The target was the uncharacterized protein AF_0476 from Archaeoglobus fulgidus.

Target sequence: MKSCKATKIEAVLTMDSKGQILLPKELRERAGLKAGDRLVAIAGCDENEEVCCLILVKAELVDEEMRSIIAPMLKGVVG

Starting minibinder: DNKDKELIVEVFEITEKKPKGIKKIHFIVLFPKKVKESTRERVVKKLERELAKYAKKKGAKLREIPIQ

Every structure and every effect on binding described here came from computational prediction, and none was measured.

## Design 1

With asparagine in place of Lys5, proline in place of His26, isoleucine in place of Val29 and asparagine in place of Gln68, the binder's affinity was predicted to hold steady. Asn5 added a hydrogen bond to the backbone of target Met15, while Pro26 lost the one histidine had made to the backbone of target Arg30. These changes may have offset each other. The starting design remained the current lead.

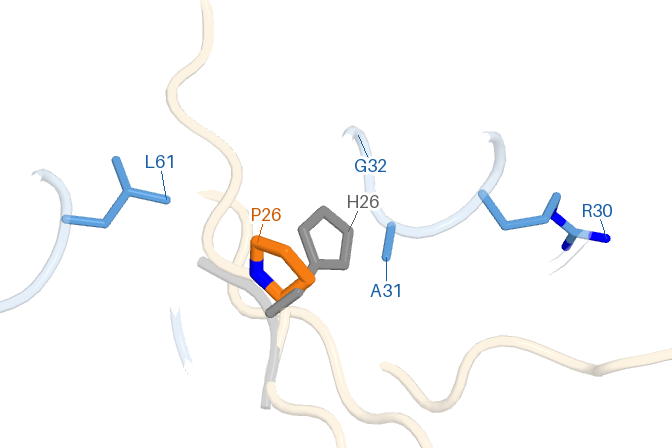
Proline (orange) in place of binder His26 (gray), with target Arg30, Ala31, Gly32 and Leu61 in blue. These views use one predicted model apiece and draw its polar contacts as dashes; some don't hold up in repeat predictions, and the text doesn't count them.

## Design 2

The prediction for isoleucine in place of Val29 and leucine in place of Ile67 was unchanged binding. Although larger than valine, Ile29 touched the same target residues, Cys53 and Ile55. Leu67 stayed against target Leu27 and traded target Ala11 for Ile9 and Arg30. Neither conservative mutation was kept.

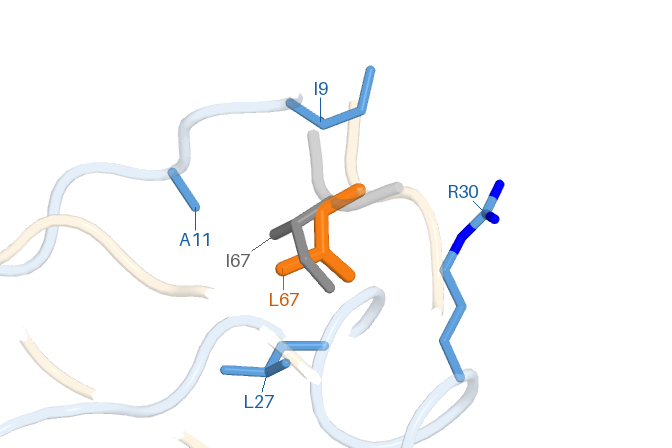
Leucine in place of binder Ile67, with target Ile9, Ala11, Leu27 and Arg30.

## Design 3

Asparagine in place of Lys5 and leucine in place of Glu50 were assessed together, and the computed verdict was a gain. Glu50, on the binder's helix, had rested on target Met73, whereas leucine reached both Met73 and Pro72. This nonpolar patch plausibly suited a hydrocarbon chain better than a carboxylate, which is costly to shield from water.

Asn5 again bonded to the backbone of target Met15, and binder Lys46 gained a hydrogen bond to the backbone of target Pro72. Neither mutation was tested alone, and both were carried forward in the new current lead.

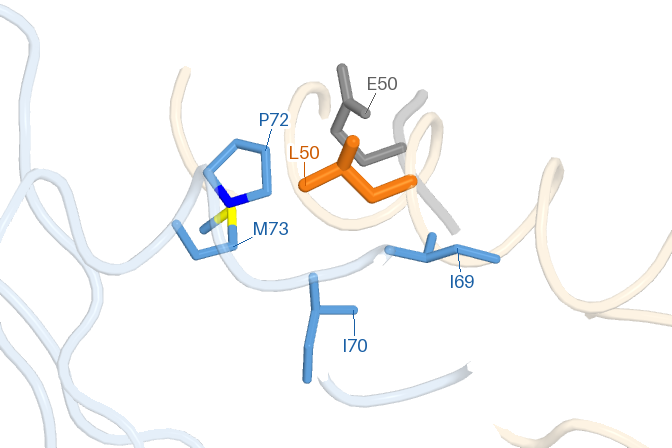
Leucine in place of binder Glu50, with target Ile69, Ile70, Pro72 and Met73.

## Design 4

Arginine in place of both Glu10 and Lys46 seemed to enhance predicted affinity slightly. The binder's Glu10, on its first strand, had sat close to the target's own Glu10. Arginine removed that pairing of negative charges and lay against target Ile9 and Glu10. On the helix, Arg46 kept contact with target Met73 but lost lysine's hold on target Pro72, which may have limited the benefit. Both mutations joined the current lead.

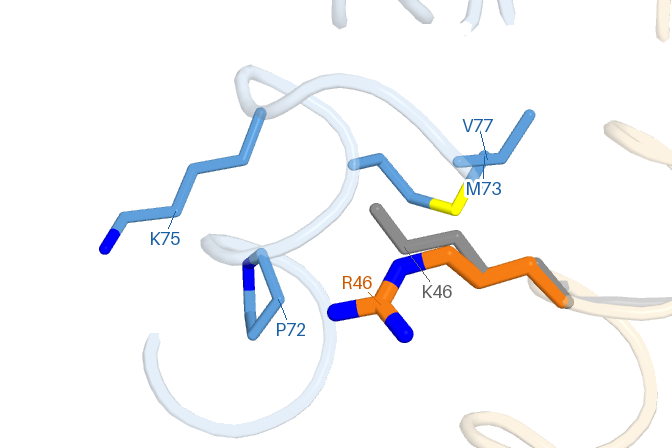
Arginine in place of binder Lys46, with target Pro72, Met73, Lys75 and Val77.

## Design 5

The variant with arginine in place of Lys58 and leucine in place of Ile67 was expected to bind about as strongly as the current lead. Arg58 preserved the salt bridges to target Asp63 and Glu65. In the binder's tail, Leu67 left target Leu27 for Lys8 and Glu10, forming backbone hydrogen bonds with Lys8. Binder Val9, however, lost its backbone bond to target Ala11, so one attachment may simply have replaced another. The lead stayed as it was.

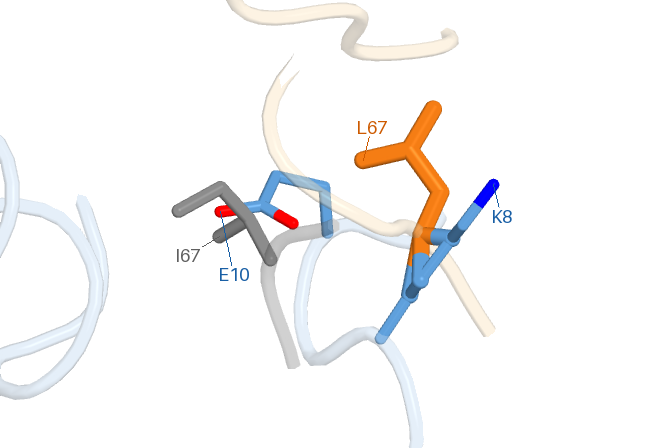
Leucine in place of binder Ile67 near target Lys8 and Glu10, with the old binder overlaid on the new pose.

## Design 6

With leucine in place of Ile28 and tyrosine in place of Lys58, Glu64 and Gln68, the modelled association deteriorated. Leu28 extended its packing from target Leu27 to Ala31 and Leu33, and Tyr68 made backbone bonds with target Glu10 and Ala11. But Tyr58 exchanged the salt bridges to target Asp63 and Glu65 for a hydrogen bond and packing with Glu65, and Tyr64 lost touch with target Ile9. Removing a positive charge beside an acidic patch was one plausible cost. The design was dropped.

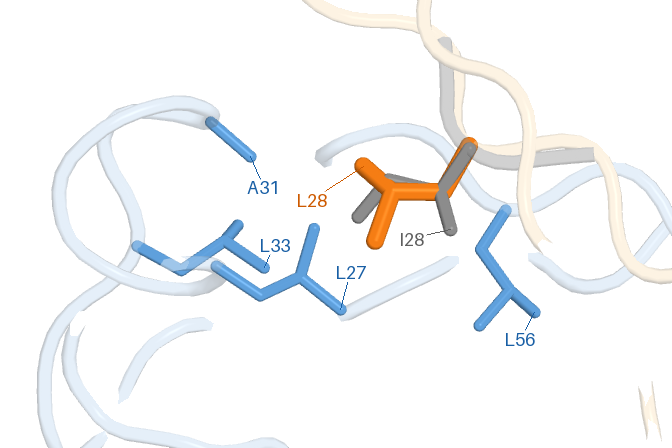
Leucine in place of binder Ile28, with target Leu27, Ala31, Leu33 and Leu56.

## Design 7

When the binder carried methionine in place of His26 and glutamate in place of Pro32, its predicted affinity fell. On the second strand, Met26 touched target Arg30 as well as Ala31, while position 32 only grazed target Cys52 before and after. These local contacts did not explain the decline. Shifts elsewhere may have contributed: binder Glu37 came near the like charge of target Glu10, and binder Lys58 lost its bridge to target Asp63. Neither mutation was retained.

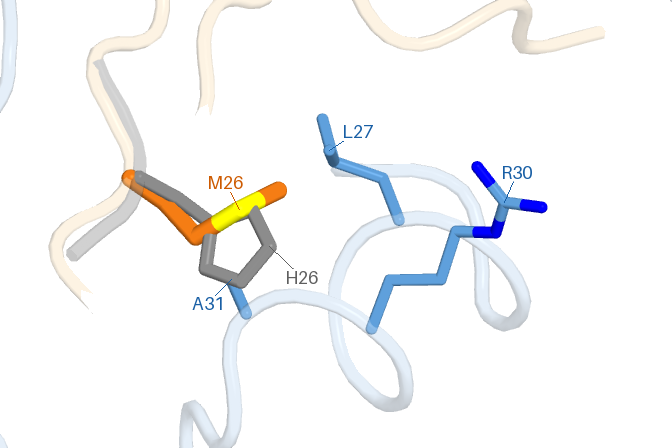
Methionine in place of binder His26, with target Leu27, Arg30 and Ala31.

## Design 8

For lysine in place of Asn5 and Arg42, together with arginine in place of Ile8 and Lys58, the prediction was weaker binding. The swaps at 42 and 58 kept their salt bridges. Lys5, however, lost the backbone bond to target Met15, and Arg8 gave up isoleucine's contact with target Glu10. Binder Leu7 and Val9 also lost their backbone bonds to target Leu13 and Ala11.

This unzipping of the first strand was the likeliest cause, though it could not be assigned to one mutation. The current lead was unchanged.

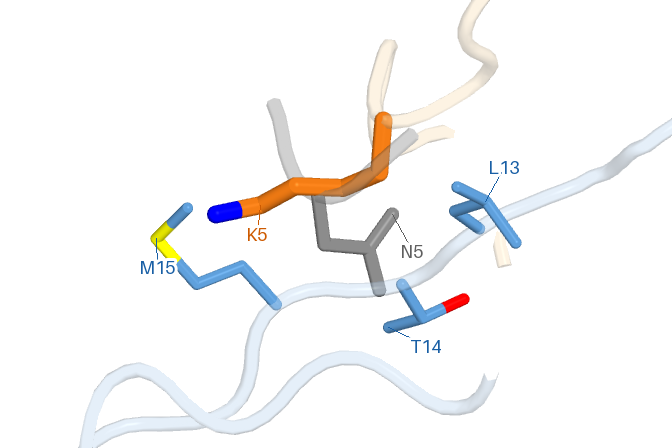
Lysine in place of binder Asn5, with target Leu13, Thr14 and Met15.

## Design 9

Arginine in place of Lys57 and tyrosine in place of Ile67 were evaluated, and the computed verdict was a loss. Arg57 kept the salt bridge to target Glu65 and also touched target Ile69. Tyr67 reached target Ala11 and Pro24 as well as Leu27. Meanwhile binder Val11 and Ile28 both lost contact with target Leu27, and binder Arg10 approached the positive charge of target Lys8. The bulky ring may have displaced useful packing by its neighbours. Both mutations were set aside.

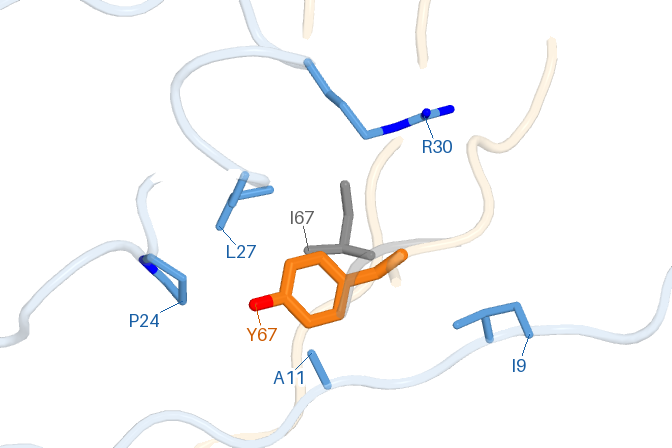
Tyrosine in place of binder Ile67, with target Ala11, Pro24 and Leu27.

## Design 10

Tyrosine in place of Leu7 and His26, methionine in place of Leu50 and alanine in place of Pro66 together seemed to diminish predicted affinity. Each gained target contacts: Tyr7 with Met15 and Ile21, Tyr26 with Arg30, Met50 with Ile70, and Ala66 with Ile9. Yet binder Phe27 lost target Ile70, and binder Arg10 left target Ile9 and Glu10 for the like-charged Lys8. The new contacts apparently did not make up for the disturbance elsewhere, and the current lead stood.

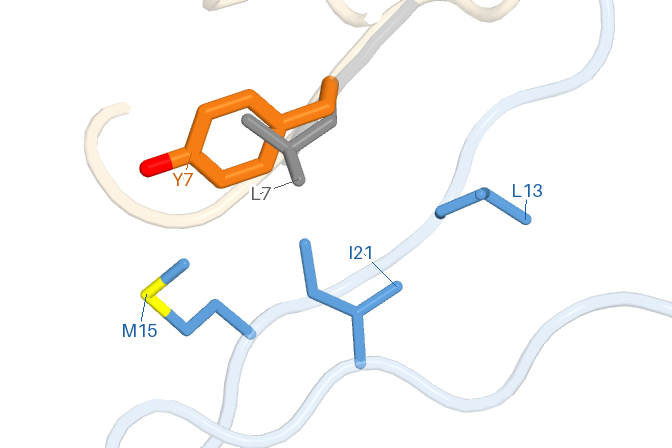
Tyrosine in place of binder Leu7, with target Leu13, Met15 and Ile21.

## Design 11

The variant with serine in place of Asp1, arginine in place of Lys58, leucine in place of Ile67 and asparagine in place of Gln68 was predicted to bind more strongly. Leu67 moved from target Leu27 onto Glu10 and Ala11 and paired its backbone with target Lys8. Arg58 bridged to target Glu65, though no longer to Asp63.

The mutations at 58 and 67 had been neutral in design 5, but this time binder Val9 kept its backbone bond to target Ala11. The terminal changes evidently mattered in this combination, although their own contacts did not show why: Ser1 had no stable partner, and Asn68 only brushed target Lys8. This design became the current lead.

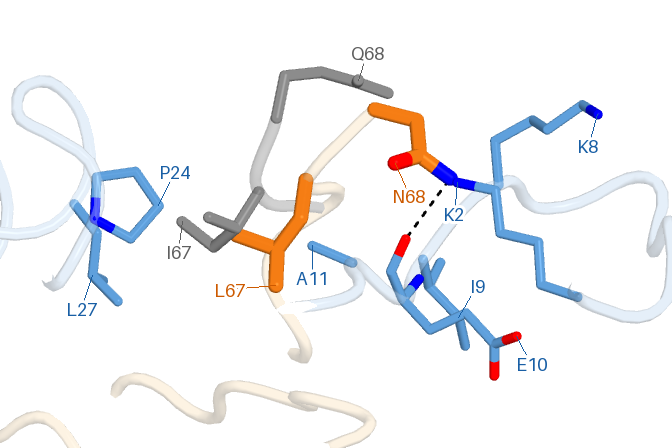
Leucine in place of binder Ile67 and asparagine in place of Gln68, with target Lys8, Glu10, Ala11 and Leu27.

## Design 12

With phenylalanine in place of Val43 and lysine in place of Leu50, the modelled association seemed to hold. Valine had touched target Asp46 and Cys52, whereas the ring spread across target Gly44, Cys45, Cys52, Cys53, Ile55 and Met73. Lys50 kept target Met73 and traded Pro72 for Ile69, presumably using its long hydrocarbon stem. Either both helix mutations were tolerated or their effects cancelled. Neither was adopted.

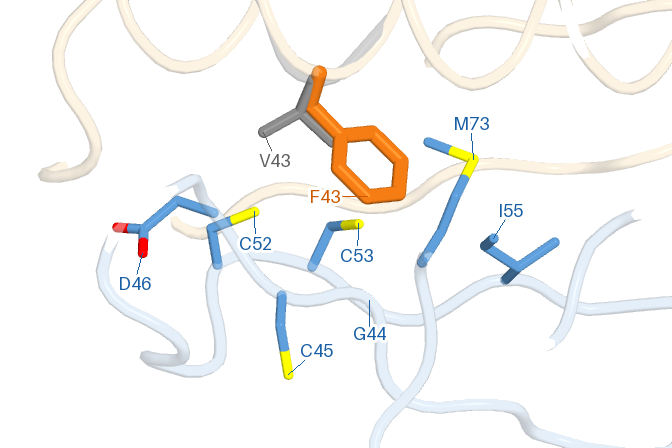
Phenylalanine in place of binder Val43, with target Gly44, Cys45, Asp46, Cys52, Cys53, Ile55 and Met73.

## Design 13

When the binder carried leucine in place of both Glu6 and Tyr54, its computed affinity stayed about level. Leu6 still lay against target Val12, and Leu54 covered target Glu65, Met66 and Ile69 as tyrosine had. This suggested that neither the charge at 6 nor the ring at 54 was essential. The current lead was retained.

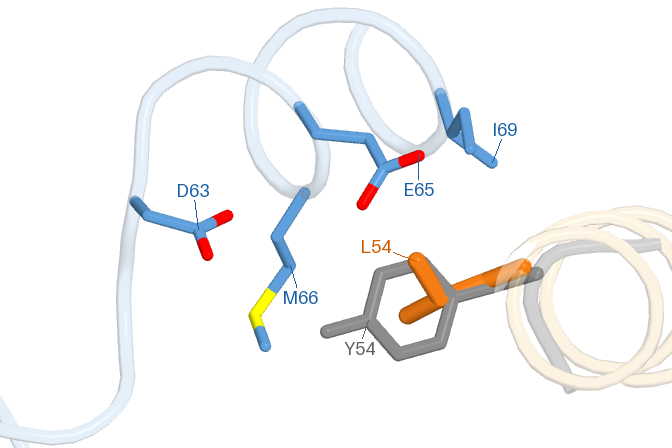
Leucine in place of binder Tyr54, with target Asp63, Glu65, Met66 and Ile69.

## Design 14

The forecast for leucine in place of Lys3, tyrosine in place of Val35, phenylalanine in place of Leu50 and glutamate in place of Leu67 was weaker binding. Position 3 remained out of steady contact, Tyr35 shifted from target Cys52 to Val51, and Phe50 kept target Pro72 and Met73. Glu67 lost both the backbone bond to target Lys8 and the packing against target Glu10 and Ala11. Repulsion from that target glutamate may have released the tail. None of the four was kept.

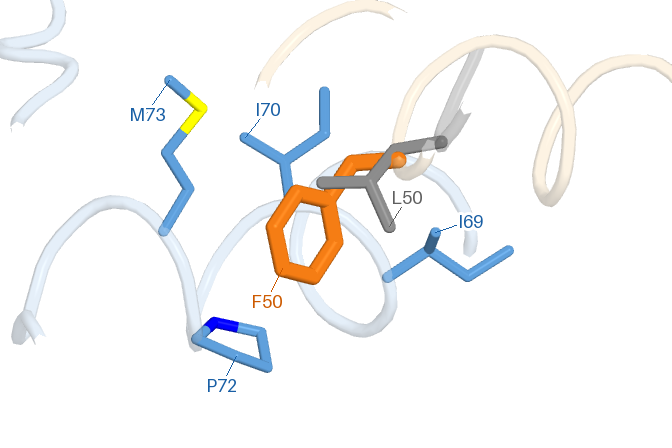
Phenylalanine in place of binder Leu50, with target Ile69, Ile70, Pro72 and Met73.

## Design 15

Tyrosine in place of both Asn5 and Lys33 was assessed, and the predicted effect was neutral. Tyr5 lost asparagine's extra hydrogen bond to target Met15 but kept the backbone pairing, suggesting that the extra bond was dispensable. Loop position 33 made no lasting target contact with either side chain. The current lead did not change.

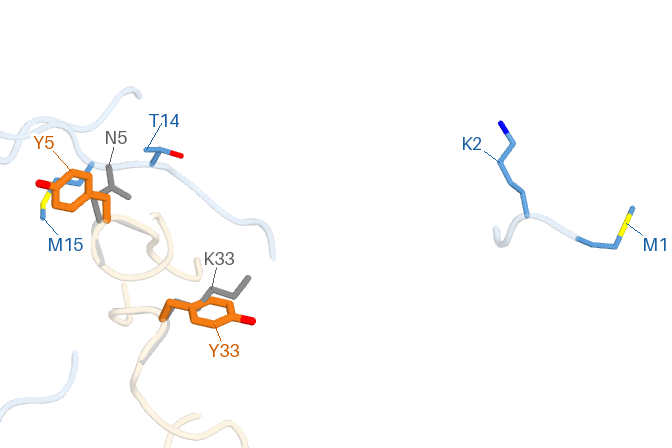
Tyrosine in place of binder Asn5 and Lys33, with target Met1, Lys2, Thr14 and Met15.

## Design 16

Isoleucine in place of Val29 and alanine in place of Lys33 seemed to leave predicted affinity intact. Ile29 once more met only target Cys53 and Ile55, and Ala33, like lysine, had no steady partner. Binder Leu50 gained target Ile70, while binder Leu67 lost its backbone bond to target Lys8, a sign that this bond was not decisive by itself. The mutations were not carried forward.

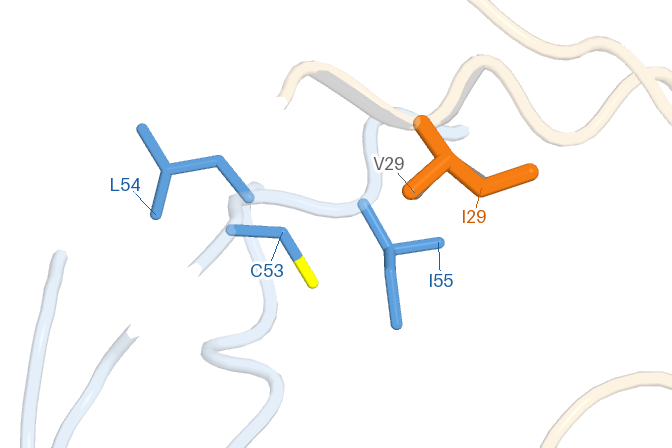
Isoleucine in place of binder Val29, with target Cys53, Leu54 and Ile55.

## What the predictions favored

Design 11 was the best overall, with predicted binding far better than that of the start. It carried Ser1, Asn5, Arg10, Arg46, Leu50, Arg58, Leu67 and Asn68.

Final sequence: SNKDNELIVRVFEITEKKPKGIKKIHFIVLFPKKVKESTRERVVKRLERLLAKYAKKRGAKLREIPLN

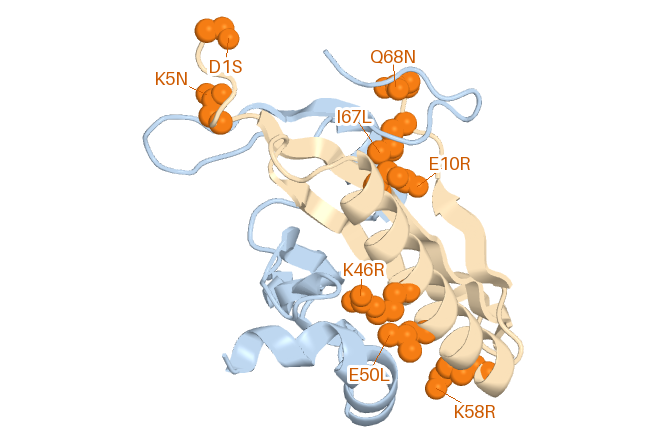
The whole final complex, with the target in pale blue, the binder in pale orange and the side chains that differ from the start as orange spheres.

The confidently modelled interface rested on backbone pairing. Binder residues 5, 7 and 9 bonded to target Met15, Leu13 and Ala11, and binder residues 28 and 30 to target Leu56 and Leu54. Around these bonds, the binder's hydrophobic Ile25, Phe27, Val29 and Phe31 covered target Cys52, Cys53, Ile55, Val57, Leu61 and Met66. Its helix laid Leu47, Leu50, Leu51 and Tyr54 against the nonpolar surface around target Ile69, Ile70, Pro72 and Met73.

At the edges, the predictions favored positive side chains at binder positions 10, 40, 42 and 58, facing target Glu10, Glu47 and Glu65. They also favored designs with leucine over those with glutamate at 50 and 67, although mutations were always tested in groups. Larger side chains were no reliable route to improvement, even when they added contacts. The features to avoid, judging by the designs predicted to be weaker, were like charges near target Lys8 or Glu10, loss of the positive charge at binder position 58, an acidic or bulky aromatic residue at 67, and changes that peeled the first strand away from the target.